# A helical minibinder against a bacterial YCII-related protein

A tryptophan, set on a helix beside two methionines, is the landmark of this site on a bacterial YCII-related domain-containing protein. Around it lie proline-bearing loops and several lysines, and facing it is a helical minibinder of 90 residues.

Target sequence: MENFMIAYYGGNQPSSKEEAMAQMGKWKTWVEGLGKIIVNPGTPLPISKIVTSTSVEVDNDPNAMKGFAVVRAESIEAAIEIAKSDPFLENGGKIRVSQMIEMT

Starting binder sequence: SVLEELEKKFEEVVAKVSETVKNYPDDPDKMMELLNEVEDVYREVKKKGVSKDLLKSVADLIIWIQAFMWPKFPELPKELEDKLKVIFDN

In silico complex, binder last:
Amino acid sequence: MENFMIAYYGGNQPSSKEEAMAQMGKWKTWVEGLGKIIVNPGTPLPISKIVTSTSVEVDNDPNAMKGFAVVRAESIEAAIEIAKSDPFLENGGKIRVSQMIEMT
Amino acid sequence: SVLEELEKKFEEVVAKVSETVKNYPDDPDKMMELLNEVEDVYREVKKKGVSKDLLKSVADLIIWIQAFMWPKFPELPKELEDKLKVIFDN
Repeated sequence: MENFMIAYYGGNQPSSKEEAMAQMGKWKTWVEGLGKIIVNPGTPLPISKIVTSTSVEVDNDPNAMKGFAVVRAESIEAAIEIAKSDPFLENGGKIRVSQMIEMT
Repeated sequence: SVLEELEKKFEEVVAKVSETVKNYPDDPDKMMELLNEVEDVYREVKKKGVSKDLLKSVADLIIWIQAFMWPKFPELPKELEDKLKVIFDN
């Protein structure tokens, strides 16, 4: 069993209350179906800065990471199947699946 | 500037989101109070009209808080539904 980071990019804001409710309902069903597989159910990244040796700037890149979750899976292939079922993908979202090194 | 003041208010409410989720993740009253505070920031940013990017960031935070609350508090969906009006009503 390994930990995998599920990084969220893009995604359209819902355009109406009805669309927002539909998206939340799908997310609720998805989270309930995963249960104990979820290690970190979702961490939004509302404030990001880009730091270099000479500057600190607000990260306004529309392709910046918006949030992440952590799941446990037997392999990266299993983690990819979990990510494929994430309703975030249905709304113009994109997910990067990354295996985390577990330091014991 | 007005934008800098609003950005500071956003950072302050993000810090309160972090504290509330850490200390009171299963308290529906505390989470609802938090959501009201973020919505107040949304209304102020919208009223001032100085940054569409900041307005979008606050809206995204509201949506994330609601998505976090839905599976935890199954008795609240109607109230949370009504609160989404802040994002979609002009």

Every structure and outcome here is a computed prediction, with no laboratory measurement behind it. Each mutant is made from, and compared with, the best design so far, called the template.

## 1. Phe88 to Glu

Phe88 to Glu, in binder helix 4, is predicted to lower affinity sharply. The phenylalanine rests against target Pro14, Ser15, Ser16, Lys17 and Ala20, whereas the mutant cannot be placed reliably on the target. A charged carboxylate is probably a poor replacement for the ring's broad face. Phe88 stays.

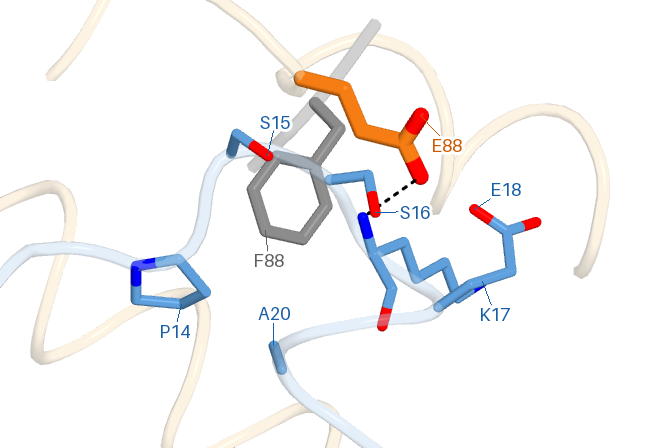
Phe88 to Glu near target Pro14, Lys17 and Ala20, with the old side chain gray, the new one orange and target residues blue. Only one of the repeated predictions is pictured each time, with dashes for its possible hydrogen bonds; some don't hold up in repeat predictions, and the text doesn't count them.

## 2. Leu84 to Glu

With Leu84 changed to Glu, also in helix 4, the design behaves in the model as a compromised binder. Leucine touches target Lys17 and Met24; with glutamate, no dependable binding geometry emerges. Losing nonpolar contact may cost more than any attraction to the lysine repays. The template is unchanged.

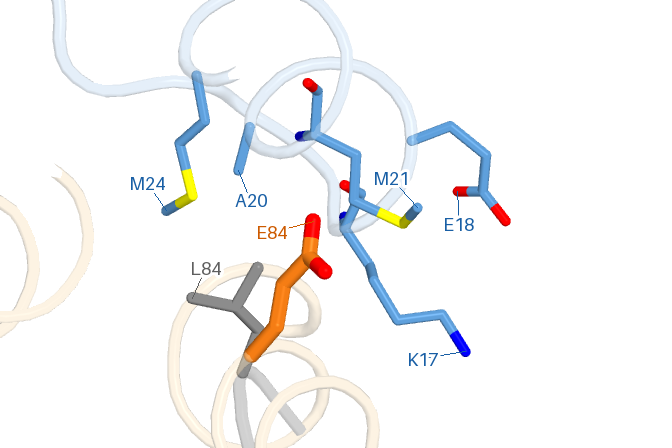
Leu84 to Glu, overlaid on the earlier design's pose, near target Lys17, Met21 and Met24.

## 3. Val14 to Phe

Val14 to Phe, in helix 1, leaves a far weaker predicted binder. The compact valine sits against target Pro46 and Ile47, and the mutant's placement is uncertain. Both side chains are hydrophobic, so the likely difficulty is size or shape. Valine is retained.

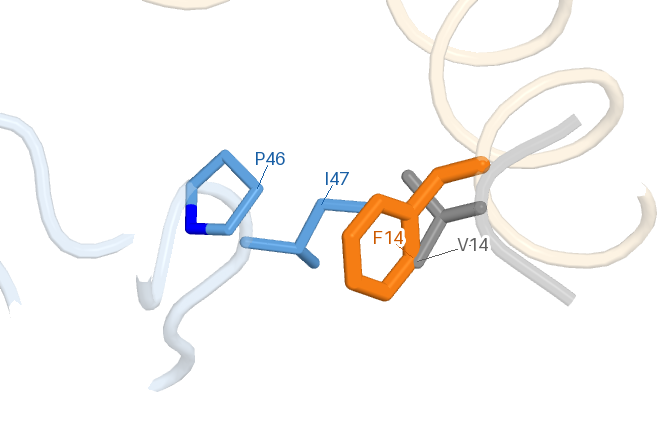
Val14 to Phe beside target Pro46 and Ile47.

## 4. Trp70 to Tyr

For Trp70 to Tyr, in helix 3, the prediction is a probable wash. Tyrosine keeps the tryptophan's contacts with target Met21 and Met24 and adds target Lys28, while binder Leu84 also reaches Met21. The smaller ring seems sufficient to cover the methionines, but the template keeps Trp70.

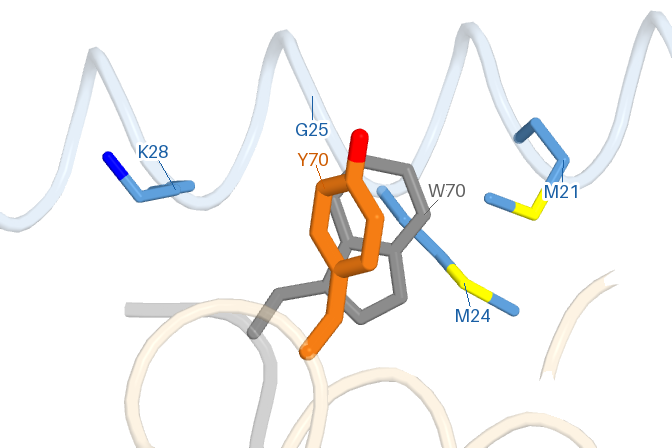
Trp70 to Tyr beside target Met21, Met24 and Lys28.

## 5. Lys85 to Asp

After Lys85 to Asp, in helix 4, the modelled interface is plausibly more stable. The binder's lysine only grazes target Lys17, whereas aspartate forms a salt bridge with it. Exchanging a like charge for an opposite one probably explains the gain, which comes although binder Leu84 loses target Met24. This mutant becomes the template.

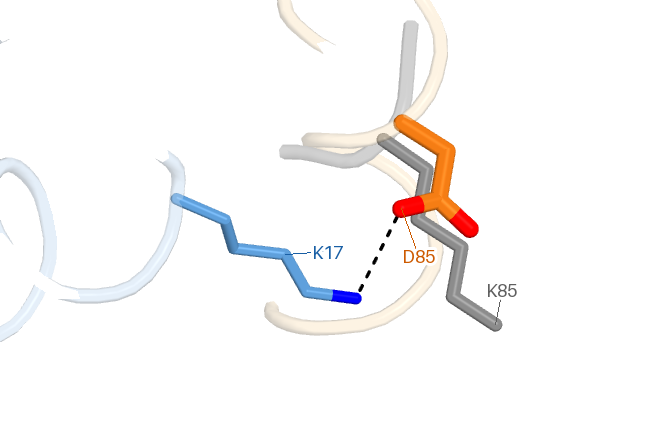
Lys85 to Asp beside target Lys17.

## 6. Leu84 to Gln

Leu84 to Gln is predicted to be affinity-lowering. Either side chain lies against target Lys17, and binder Trp70 loses touch with target Gly25, so the contacts explain little. Since glutamate also fares poorly here, the position appears to prefer a nonpolar residue. Leucine stays.

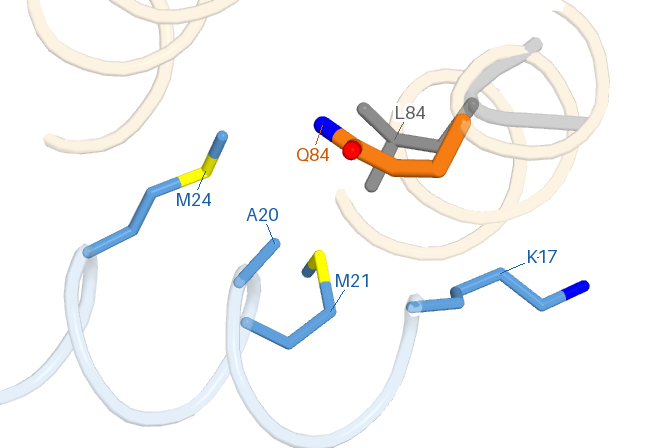
Leu84 to Gln among target Lys17, Ala20, Met21 and Met24.

## 7. Ile63 to Tyr

The Ile63 to Tyr mutant, altered in helix 3, behaves in the model as the template's equal. Tyrosine preserves the contact with target Pro14 and adds target Met24, and binder Ala67 gains a backbone hydrogen bond to target Trp27. However, binder Lys56 releases target Gln13, and binder Glu81 leaves target Lys17. These changes may cancel, and the substitution is set aside.

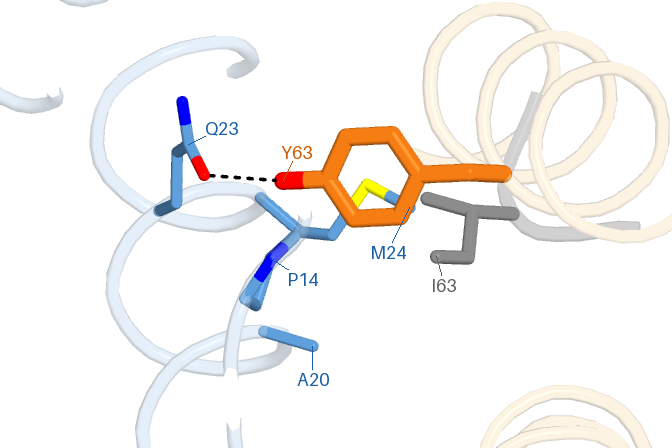
Ile63 to Tyr near target Pro14 and Met24.

## 8. Val14 to Tyr

Val14 to Tyr leaves a weaker predicted binder. Like valine, tyrosine contacts target Pro46 and Ile47. It also hydrogen-bonds to the backbone of target Pro44, and binder Trp70 gains target Lys28. Those additions do not explain a decline, but the phenylalanine result likewise suggests that an aromatic ring is too bulky here. Val14 remains.

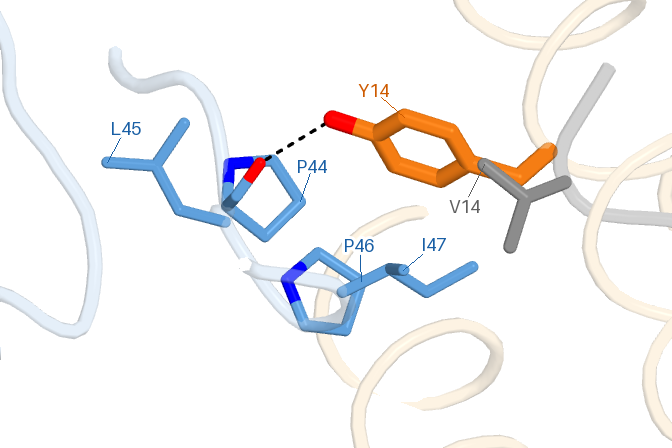
Val14 to Tyr beside target Pro44, Pro46 and Ile47.

## 9. Lys56 to Asn

The computed interface after Lys56 to Asn, in helix 3, is plausibly more stable. Asparagine keeps the backbone hydrogen bond to target Gln13, though not the lysine's packing against it. Binder Ala67 gains a backbone hydrogen bond to target Trp27, while binder Glu81 and Leu84 lose target Lys17. In the starting design Lys56 lies near target Lys66, so relief of charge repulsion is a reasonable explanation. Asn56 is carried forward.

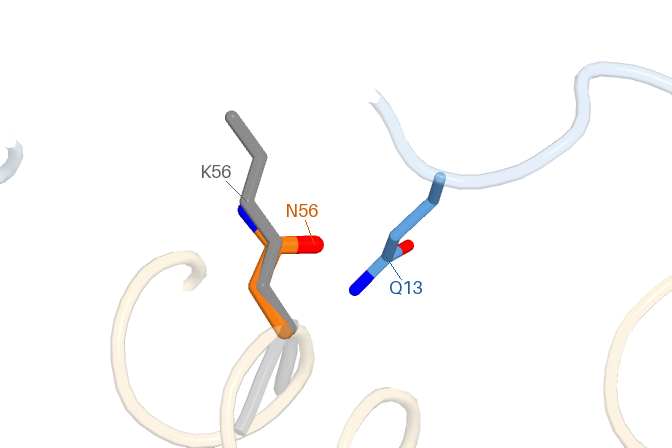
Lys56 to Asn beside target Gln13.

## 10. Trp64 to Phe

Trp64 to Phe, in helix 3, is expected to lower affinity. The indole spans target Tyr8, Gly42, Thr43, Pro44 and Gly67, of which phenylalanine retains only Pro44. Binder residues 63, 67 and 70 also lose contacts, although binder Leu84 regains target Lys17 and Met24. The glycines leave backbone exposed, and covering it probably takes the larger ring system. Tryptophan is kept.

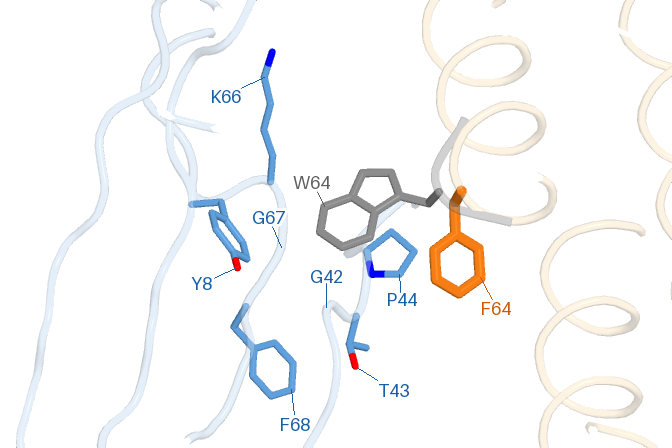
Trp64 to Phe among target Tyr8, Gly42, Thr43, Pro44 and Gly67.

## 11. Pro71 to Leu

With Pro71 changed to Leu, in helix 3, the design behaves in the model as an improved binder. Proline touches target Lys28 and Val31; leucine lies against target Trp27, Val31 and Pro41. Elsewhere, binder Leu61 and Leu84 gain contacts, while binder Trp64, Ala67 and Trp70 each give some up. The longer hydrophobic side chain probably fills the space beside the target's tryptophan more fully. Leu71 joins the template.

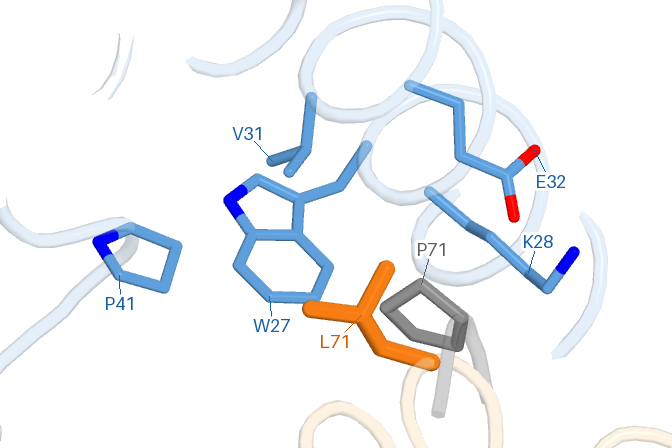
Pro71 to Leu among target Trp27, Lys28, Val31 and Pro41.

## 12. Phe88 to Tyr

Phe88 to Tyr leaves an equally good predicted binder. The ring keeps all its neighbors, a hydrogen bond forms to the backbone of target Pro14, and binder Trp70 regains target Gly25. The new bond may merely repay the cost of removing water from the hydroxyl. Set beside the glutamate mutant, this suggests that the ring is what matters. The template keeps phenylalanine.

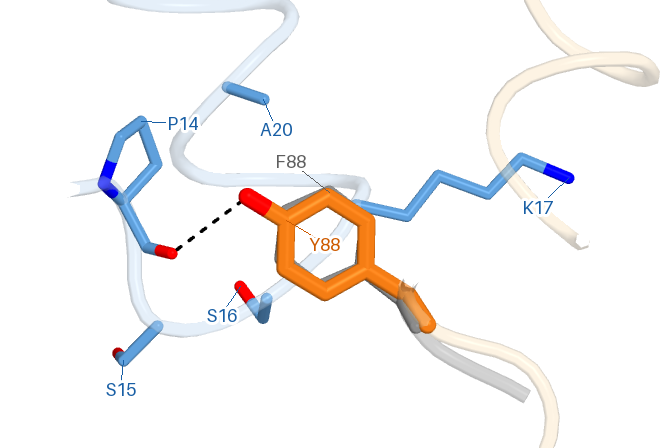
Phe88 to Tyr beside target Pro14, Ser15, Ser16, Lys17 and Ala20.

## 13. Trp70 to Leu

For Trp70 to Leu, the model indicates a probable tie. Leucine covers target Met21 and Met24, as tryptophan does. Flexible methionines can adapt to differently shaped partners, which may be why both tyrosine and leucine are tolerated. The template is unchanged.

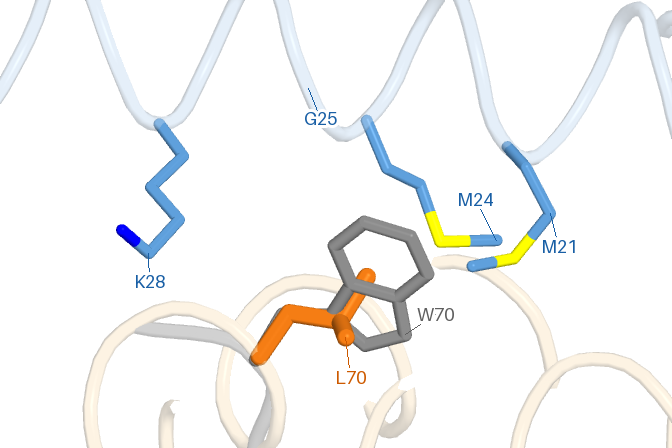
Trp70 to Leu beside target Met21 and Met24.

## 14. Ile63 to Phe and Pro77 to Glu

After Ile63 to Phe in helix 3 and Pro77 to Glu in helix 4, the predicted interface is plausibly more stable. Phenylalanine adds target Gln13 to the isoleucine's contact with target Pro14. Glutamate just brushes target Met21, where proline has no lasting contact, and binder Trp70 gains target Gly25 and Lys28. Wider packing or a more regular helix could be responsible, but neither substitution is tested alone, and tyrosine at position 63 brings no gain. Both are carried forward.

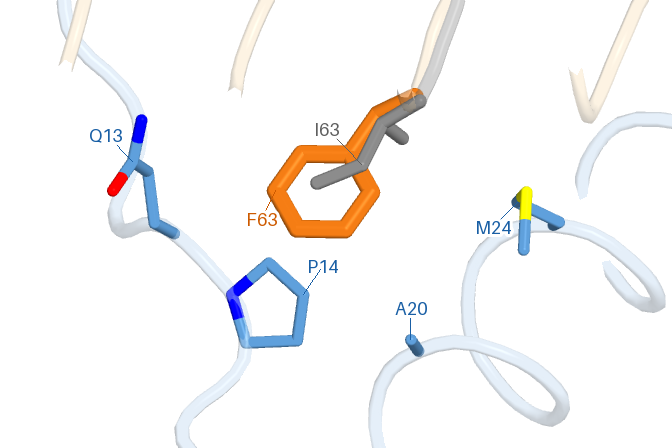
Ile63 to Phe among target Gln13, Pro14, Ala20 and Met24.

## 15. Asp60 to Glu and Asp85 to Glu

Asp60 to Glu in helix 3, combined with Asp85 to Glu in helix 4, is predicted to preserve affinity. Position 60 still hydrogen-bonds to target Gln13 and position 85 still pairs with target Lys17, although binder Asn56 no longer lies against the glutamine. These flexible partners apparently accommodate either length of acid. Both aspartates stay.

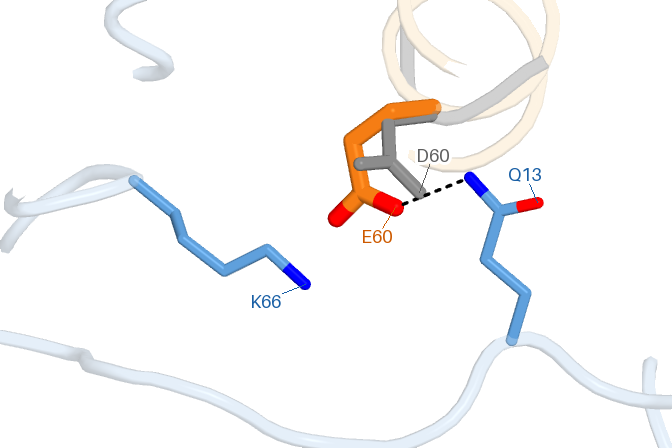
Asp60 to Glu near target Gln13 and Lys66.

## 16. Asn90 to Asp

The Asn90 to Asp mutant, altered at the binder's C-terminus, behaves in the model much like the template. Neither residue makes a persistent contact with the target, so the added charge presumably has no partner. Asn90 is retained.

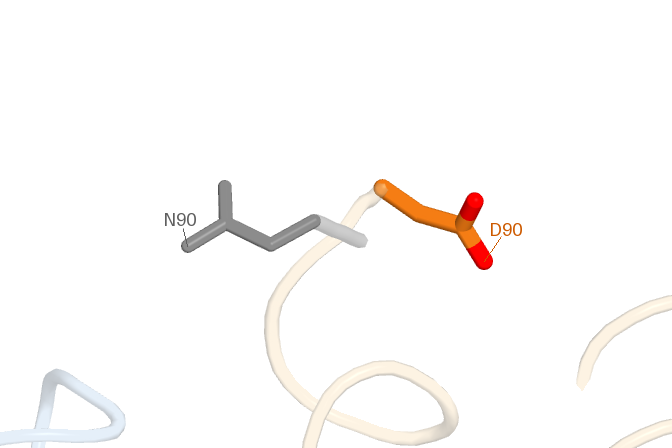
Asn90 to Asp, with the old binder overlaid on the new pose and no target residue near enough to draw.

## 17. Phe10 to Ala

Phe10 to Ala, in helix 1, leaves predicted binding about as strong. Phenylalanine covers target Pro46 and Ile47, whereas alanine scarcely reaches Ile47, which binder Glu11 also releases. Meanwhile binder Asp53 meets target Asn60, and binder Ser57 hydrogen-bonds to the backbone of target Pro46. These new contacts may compensate for the missing ring. The template keeps Phe10.

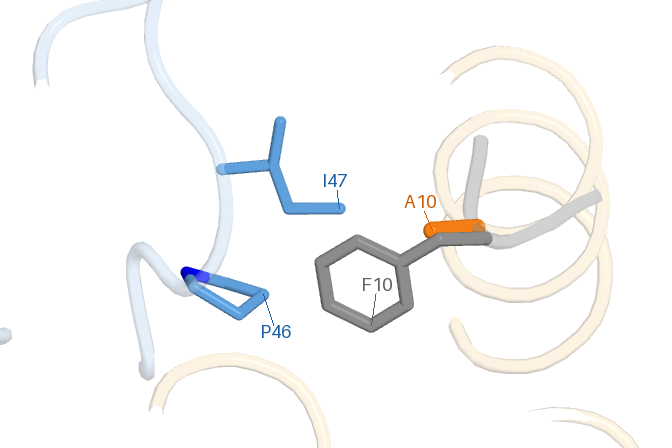
Phe10 to Ala beside target Pro46 and Ile47.

## 18. Asp60 to Ala and Gln66 to Ala

For Asp60 to Ala with Gln66 to Ala, both in helix 3, the prediction is a probable wash. The aspartate's hydrogen bond to target Gln13 and the glutamine's packing against target Met24 dwindle to glancing contacts. Together they seem to contribute little, perhaps because other binder residues engage the same partners. Neither alanine is adopted.

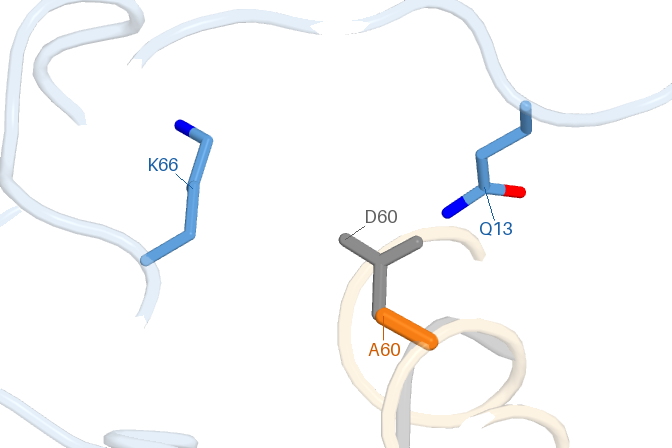
Asp60 to Ala near target Gln13 and Lys66.

## The resulting design

The best design is mutant 14, which carries Lys56 to Asn, Ile63 to Phe, Pro71 to Leu, Pro77 to Glu and Lys85 to Asp. Its predicted binding is far better than the starting design's, and its interface is modelled with confidence.

Final binder sequence: SVLEELEKKFEEVVAKVSETVKNYPDDPDKMMELLNEVEDVYREVKKKGVSKDLLNSVADLIFWIQAFMWLKFPELEKELEDKLDVIFDN

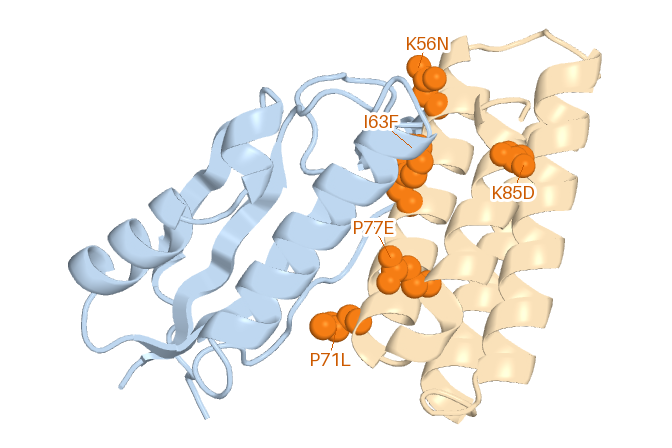
The final complex, with the target pale blue, the binder pale orange and side chains that differ from the start as orange spheres.

## What this target wants from a binder

The predictions favor a set of hydrophobic anchors, each fitted to its place. Binder position 88 suits phenylalanine or tyrosine against the target stretch from Pro14 to Ala20, and position 64 suits tryptophan over target Gly42 to Pro44 and Gly67. Leucine is favored at 71, beside target Trp27 and Val31, and at 84, along target Lys17. At 14, compact valine fits against target Pro46 and Ile47.

Around these anchors, the predictions favor an acid of either length at binder position 85, paired with target Lys17, and neutral asparagine over lysine at 56. Binder Phe63 and Glu77 are supported only as a pair. Position 70 accepts tryptophan, tyrosine or leucine, and positions 10, 60, 66 and 90 tolerate the substitutions tried.

The changes to avoid in the binder, on the same computed evidence, are an aromatic ring at 14, a smaller ring at 64, a polar side chain at 84 and an acid in place of the ring at 88.